Exposed hydrocarbon is best buried, but covering the backbone groups beside it strips them of water, a cost that hydrogen bonds must repay. This site on a Caulobacter MutT/nudix family protein poses both problems, across strands, a helix and a tail of leucines and prolines. The binder is a nanobody. All structures and binding effects here are computed, not measured.

Target sequence: MTEEAQRPRVGCGAAILDAQGRLLLVKRVKAPEADHWGVPGGKLDWGEAARTCAEREIHEELGVRITAGRVLAVTDMVADDYHWVAITYAVESFEGEPLIQEAHALHEWGWFALDALPSPLTAATRDAVAALGAMLPLP

Starting nanobody: EVQLVESGGGLVQPGRSLTLSCAASGSTSVIDAMGWYRQAPGKQRELVAAINVILTSLADSVKGRFTISRDNAKNSIYLQMNSLRPEDTALYYCARKDFFDEDAGYWGQGTQVTVSS

The predicted pose of the binder on its target:
């Protein structure tokens, strides 16, 4: 095994809120964090911008077209057998109704009130929710 | 592109209650922060209450007497003002901050609250 065989991976996802302020979550099939509820997203491809990755992966997984805005959180996910950096975007707008497009990647999905989130959550989702809870200065 | 309309102000006796409303229209997002400021004559404008998608915050001077709430379906926020005092007399402004544009803030024209015998 060479040191070059171990490389960090980048995940790109988004916190999508509906008009009622509910968060779109998917129940993951794949490791890391299988069977955790998390914001939708996926792995960054070579040559791809992270924002484009989030938009592409969510459309592929759920048929939803988002307009990703600013970065909400960056999450380090480090263990003995994986190293991921997850970038989670806030979403300016989205179009479409969620429908599982990749049944092998997602067990299920739902809209969840921020005071009644399911368990367990992915680390990236915990960080995104914490960021949403920060009080922004008013003008 | 965002408009804020306040209502609910008026003249009331000390110890009474009022509810202020602020309806937002235009290009709004549920993630934006909203809140209430007030300004009495000859004084600086001060933050009274703020709300975002998860949290609320109240100025120390109104804790226990005022409550802020939000109705996403009506794109509106409310300030419930109980146990009003003469020092609460002010012009109350609704404010909204665009989460995605840190330089974009919006103000209503204000609604007057007067607490007097």
């Amino acid at each position: 095994m060479t040191e070059e065989a171990q490389r960090p991976r980048v995940g790109c996802g988004a916190a999508i809120l509906d008009a009622q302020g509910r968060l779109l979550l998917v129940k993951r099939v794949k490791a890391p964090e299988a069977d955790h509820w998390g914001v939708p997203g996926g792995k960054l491809d070579w040559g791809e911008a992270a924002r484009t990755c989030a938009e592409r992966e969510i459309h592929e997984e759920l048929g939803v077209r988002i307009t990703a805005g600013r970065v909400l959180a960056v999450t380090d996910m480090v263990a003995d057998d994986y190293h991921w950096v997850a970038i989670t975007y806030a979403v300016e707008s989205f179009e479409g109704e969620p429908l599982i497009q990749e049944a092998h990647a997602l067990h299920e999905w739902g809209w969840f009130a921020l005071d009644a989130l399911p368990s367990p959550l992915t680390a990236a989702t915990r960080d995104a929710v914490a960021a949403l809870g920060a009080m922004l200065p008013l003008p | 592109e965002v408009q804020l309309v306040e209502s609910g102000g008026g003249l009331v006796q000390p110890g009474r209650s009022l509810t202020l409303s602020c309806a937002a229209s235009g290009s709004t997002s549920v993630i934006d922060a909203m809140g209430w400021y007030r300004q009495a004559p000859g004084k600086q404008r001060e933050l009274v209450a703020a709300i975002n998608v998860i949290l609320t915050s109240l100025a120390d001077s109104v804790k226990g007497r005022f409550t802020i709430s939000r109705d996403n379906a009506k794109n509106s926020i409310y300030l419930q003002m109980n146990s009003l005092r003469p020092e609460d007399t002010a012009l109350y402004y609704c404010a909204r901050k665009d989460f995605f544009d840190e330089d974009a803030g919006y103000w209503g024209q204000g609604t007057q609250v007067t607490v007097s015998s």

Numbering runs sequentially along each chain, not by an antibody scheme. Each step alters the incumbent, the best design so far.

Step 1 changes I to Y at position 54 and F to N at position 100. I54 rests against target L114, V129, L132 and G133, while F100 covers target G69, A90, V91 and E92. Predicted binding worsens sharply, and both replacements are dropped. Y54 loses V129, and N100 hydrogen-bonds to the target's R70 backbone but retains only E92 of the former partners. Lost nonpolar contact at either position could be responsible.

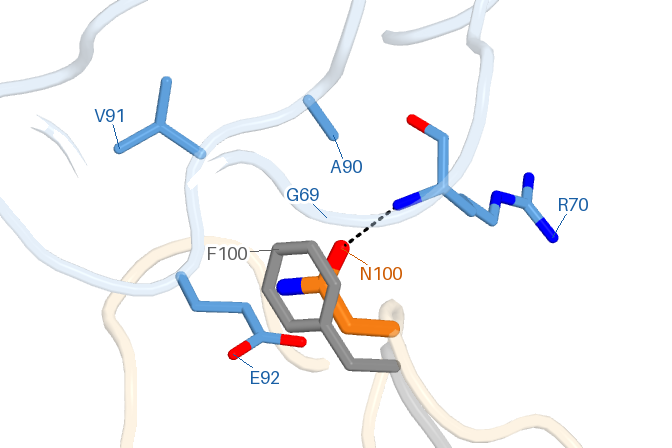
F to N at position 100, with the old side chain gray, the new one orange, and target G69, R70, A90, V91 and E92 blue. The close-ups each come from a single predicted structure, whose polar contacts are dashed; the text counts only contacts that most of the models share.

Step 2 changes G to D at position 35, which grazes target L138. The predicted effect is much weaker binding, so glycine stays. The variant cannot be placed reliably, perhaps because a carboxylate finds neither room nor a partner here.

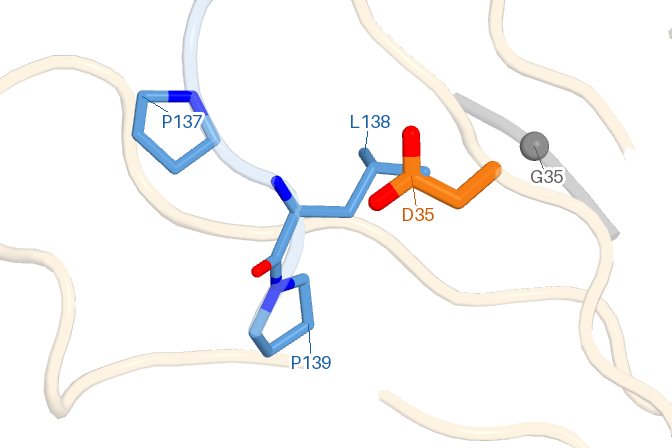
G to D at position 35, overlaid on the earlier pose, with target P137, L138 and P139.

Step 3 changes M to H at position 34, also on the fringe of target L138. All told, the variant is predicted to bind about as well, and methionine stays. Histidine remains just as peripheral, which may explain the indifference.

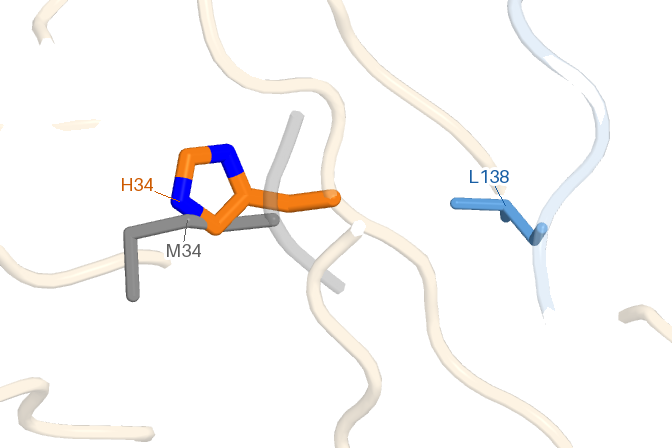
M to H at position 34, with target L138.

Step 4 changes N to S at position 52, in CDR2. N52 hydrogen-bonds to the target's A134 backbone and leans on M135. Versus the incumbent, the variant is expected to be the weaker binder and is set aside. Serine only brushes the target helix, apparently too short to keep the bond.

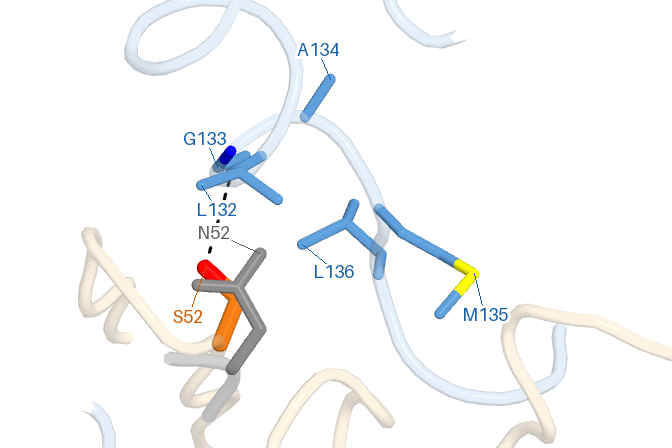
N to S at position 52, with target L132 through L136.

Step 5 changes G to S at position 35, near target L138, and F to L at position 99. F99, in CDR3, contacts target R70, A90 and L136, and its backbone hydrogen-bonds to R70. The model suggests far lower affinity, so neither is kept. No trustworthy arrangement emerges, and the two effects cannot be separated.

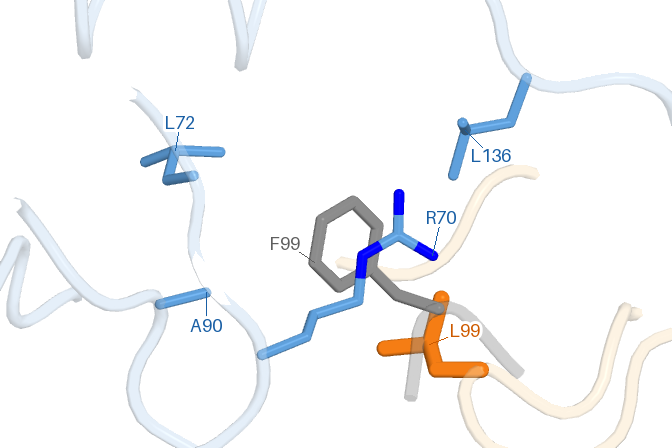
F to L at position 99, overlaid on the earlier pose, with target R70, L72, A90 and L136.

Step 6 changes N to I at position 52, the partner of target A134 and M135. Computed binding worsens, and asparagine stays. I52 touches target G133 and M135, but the binder shifts and its I54 leaves target L132 and G133. A hydrocarbon side chain cannot hydrogen-bond, which plausibly loosens the hold on the helix.

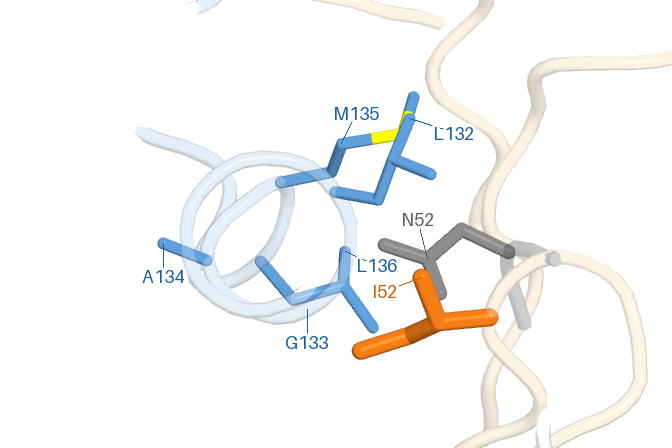
N to I at position 52, with target L132 through L136.

Step 7 changes L to I at position 55, against target G133, and F to L at position 99, against target R70, A90 and L136. Binding is predicted to get much weaker, and both are discarded. I55 keeps G133, whereas L99 touches target R70 and M135, losing A90, L136 and the backbone bond. Leucine may be a poor substitute for a flat ring, though it is not tested alone.

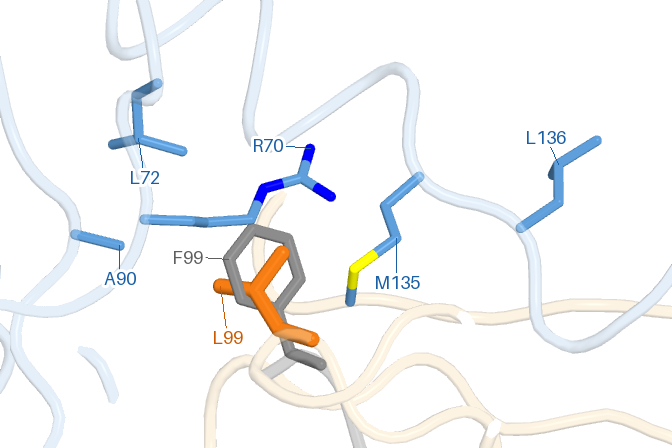
F to L at position 99, with target R70, L72, A90, M135 and L136.

Step 8 changes T to V at position 56, which skims target M135. Overall, modelled binding is about the same, and the incumbent stands. Valine finds no lasting contact. Elsewhere, the binder gains target P137 and loses some hold on P139, shifts that may cancel.

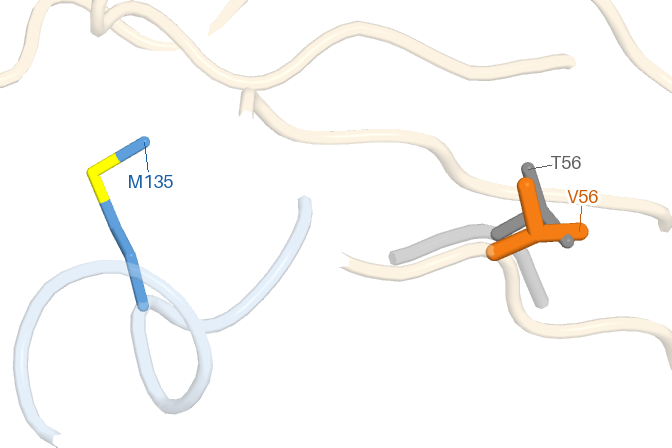
T to V at position 56, with target M135.

Step 9 changes V to T at position 53, against target L114, and F to L at position 99, against target R70, A90 and L136. The variant is predicted to be a far weaker binder than the incumbent, which stays. Its placement is too uncertain to interpret. Every pairing with L99 has fared badly, casting suspicion on it without isolating it.

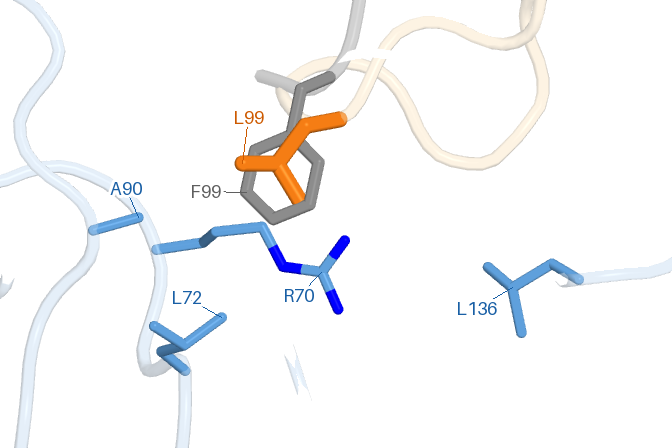
F to L at position 99, with target R70, L72, A90 and L136.

Step 10 changes L to R at position 55, which lies against target G133. The model suggests higher affinity, and this variant becomes the incumbent. R55 still touches G133, while binder N52 trades its bond to the target's A134 backbone for one to G133. Arginine may suit the partial negative charge at the helix's C-terminal end, although its own contacts do not explain the gain.

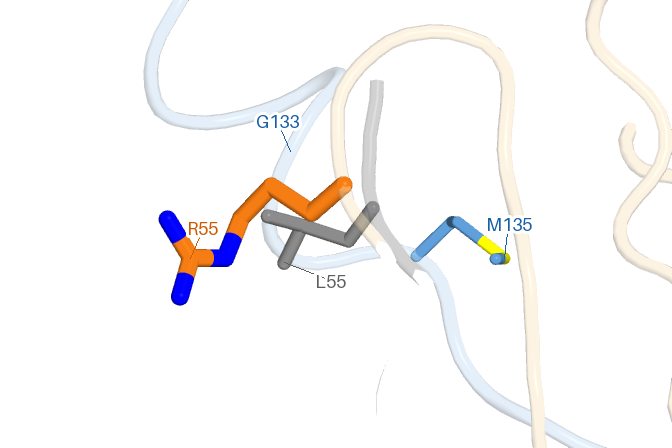
L to R at position 55, with target G133 and M135.

Step 11 changes V to I at position 30, touching target L17, and N to D at position 52, now bonded to the target's L132 and G133 backbone. Predicted binding worsens, so neither is retained. I30 keeps L17, while D52 exchanges those bonds for one to target A134. Aspartate's side chain cannot donate to carbonyls, a possible cause, though I30 may contribute.

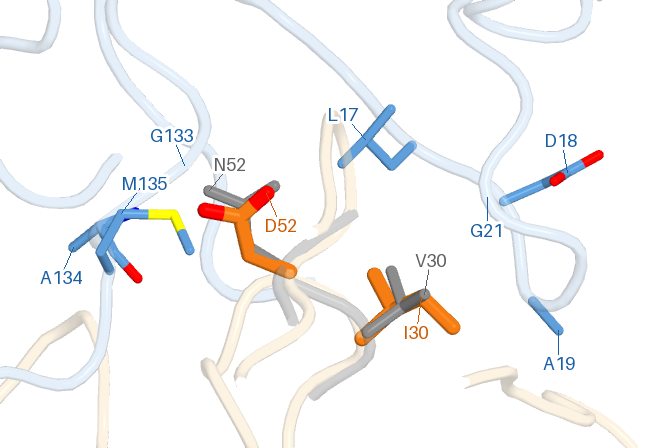
N to D at position 52 and V to I at position 30, with target residues including L17, G133 and A134.

Step 12 changes A to I at position 33, touching target M135 and L136, and I to V at position 54, touching target L114, V129, L132 and G133. The predicted effect is stronger binding, and both are carried forward. I33 keeps the same partners, V54 retains L132 and G133, and binder N52 regains its bond to target A134. Added bulk at one spot and less at another may seat the helix better, but neither earns separate credit.

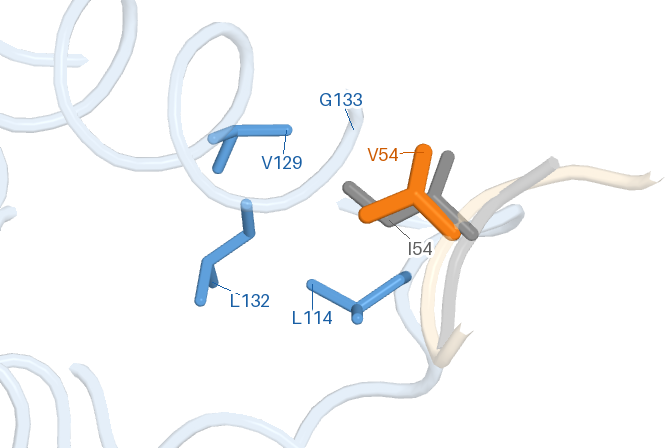
I to V at position 54, with target L114, V129, L132 and G133.

Step 13 changes N to M at position 52, which now bonds to the target backbone at L132, G133 and A134. All told, the variant is expected to bind far more weakly and is dropped. It has no dependable pose, but methionine's side chain is longer and cannot donate hydrogen bonds.

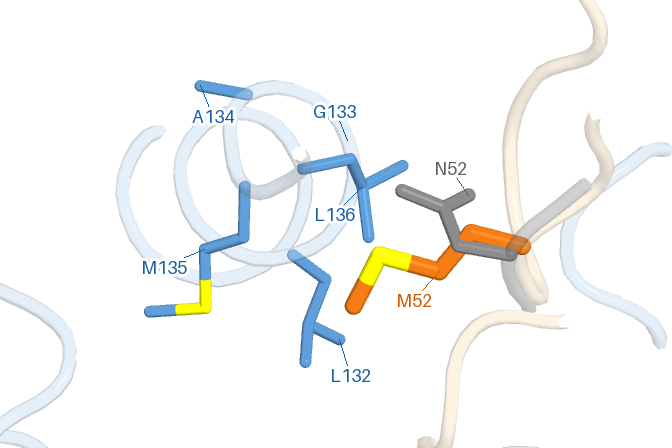
N to M at position 52, with target L132 through L136.

Step 14 changes N to K at position 52, facing the same backbone groups. Versus the incumbent, this is modelled as a much weaker binder, so N52 stays. The geometry is unresolved. Lysine can donate hydrogen bonds but may be too long to place them.

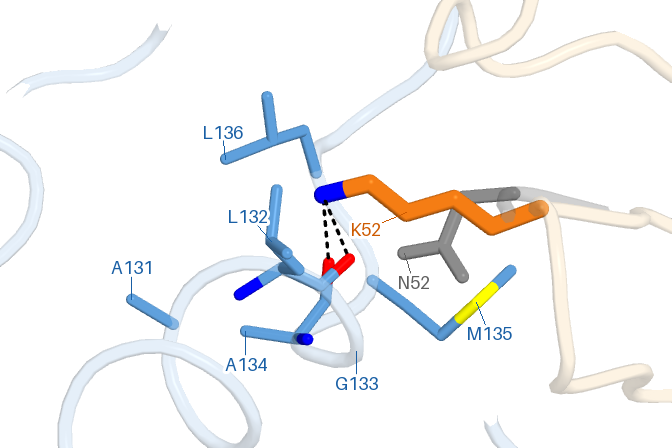
N to K at position 52, with target A131 through L136.

Step 15 changes N to Y at position 52, again at the target helix's end. The model suggests far lower affinity, and the incumbent stands. No convincing complex results; the ring may be too bulky for a spot that fits an amide.

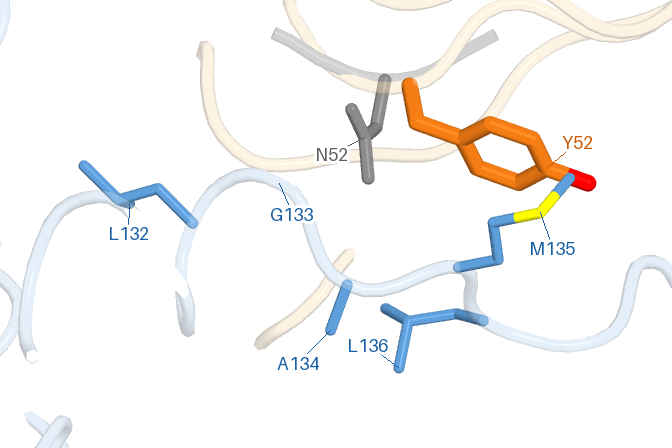
N to Y at position 52, with target L132 through L136.

Step 16 changes E to Y at position 102, which forms a salt bridge with target R70. Computed binding roughly holds, and glutamate stays. Tyrosine hydrogen-bonds to R70 and lies against both it and target L136, plausibly offsetting the lost charge pair.

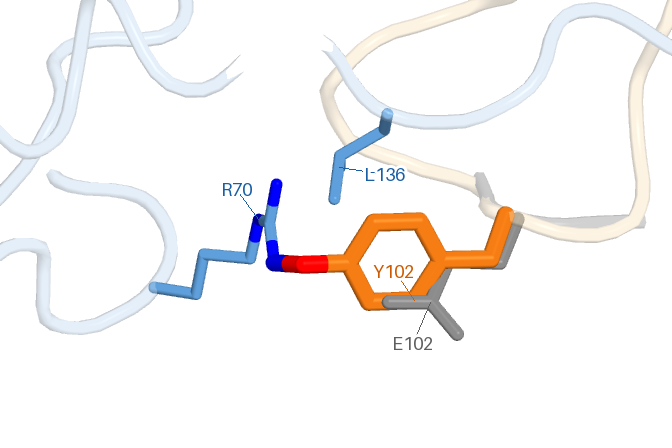
E to Y at position 102, with target R70 and L136.

Step 17 changes S to G at position 57, in faint contact with target M135. Binding is expected to get stronger, and glycine is kept. G57 only brushes the target's tail, but the binder shifts, bringing its L47 onto target L138 and its A50 onto target L136 and P137. Binder N52 gives up its bonds to target G133 and A134. Glycine's small size and flexibility may let the tail settle closer.

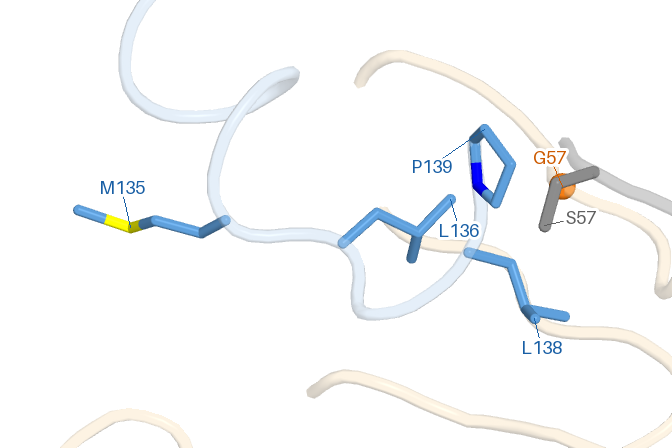
S to G at position 57, with target M135, L136, L138 and P139.

The best design overall carries I33, V54, R55 and G57. It is predicted to bind far better than the start, with a confidently modelled interface.

Final nanobody: EVQLVESGGGLVQPGRSLTLSCAASGSTSVIDIMGWYRQAPGKQRELVAAINVVRTGLADSVKGRFTISRDNAKNSIYLQMNSLRPEDTALYYCARKDFFDEDAGYWGQGTQVTVSS

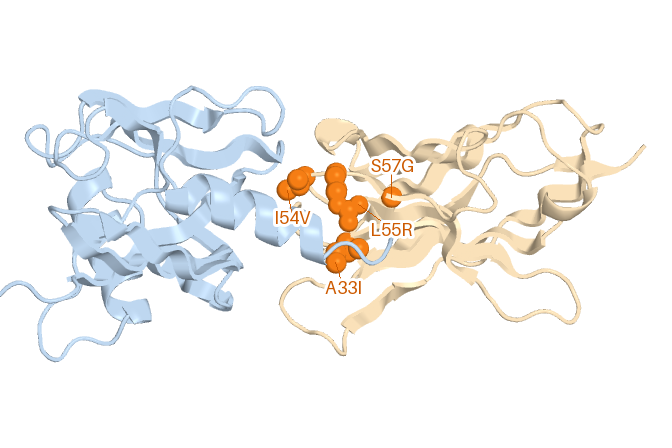
The final complex, with the target pale blue, the binder pale orange and side chains that differ from the start as orange spheres.

The predictions favor nonpolar cover combined with hydrogen bonds to the target backbone. Aromatic F99 and F100 cover the target strands around R70 and A90, aliphatic V30, I31 and V53 surround target L17, and compact V54, introduced alongside I33, meets the helix. A small neutral amide at position 52 bonds to target L132, and N72 to target Q20. With glycine at 57, the long donor R55 reaches the target backbone at G133, L136 and L138. Binder positions 34, 56 and 102 tolerate the replacements tried without clear gain. The predictions argue against replacing N52 or putting aspartate at 35 and, on evidence from paired replacements only, against giving up either CDR3 phenylalanine.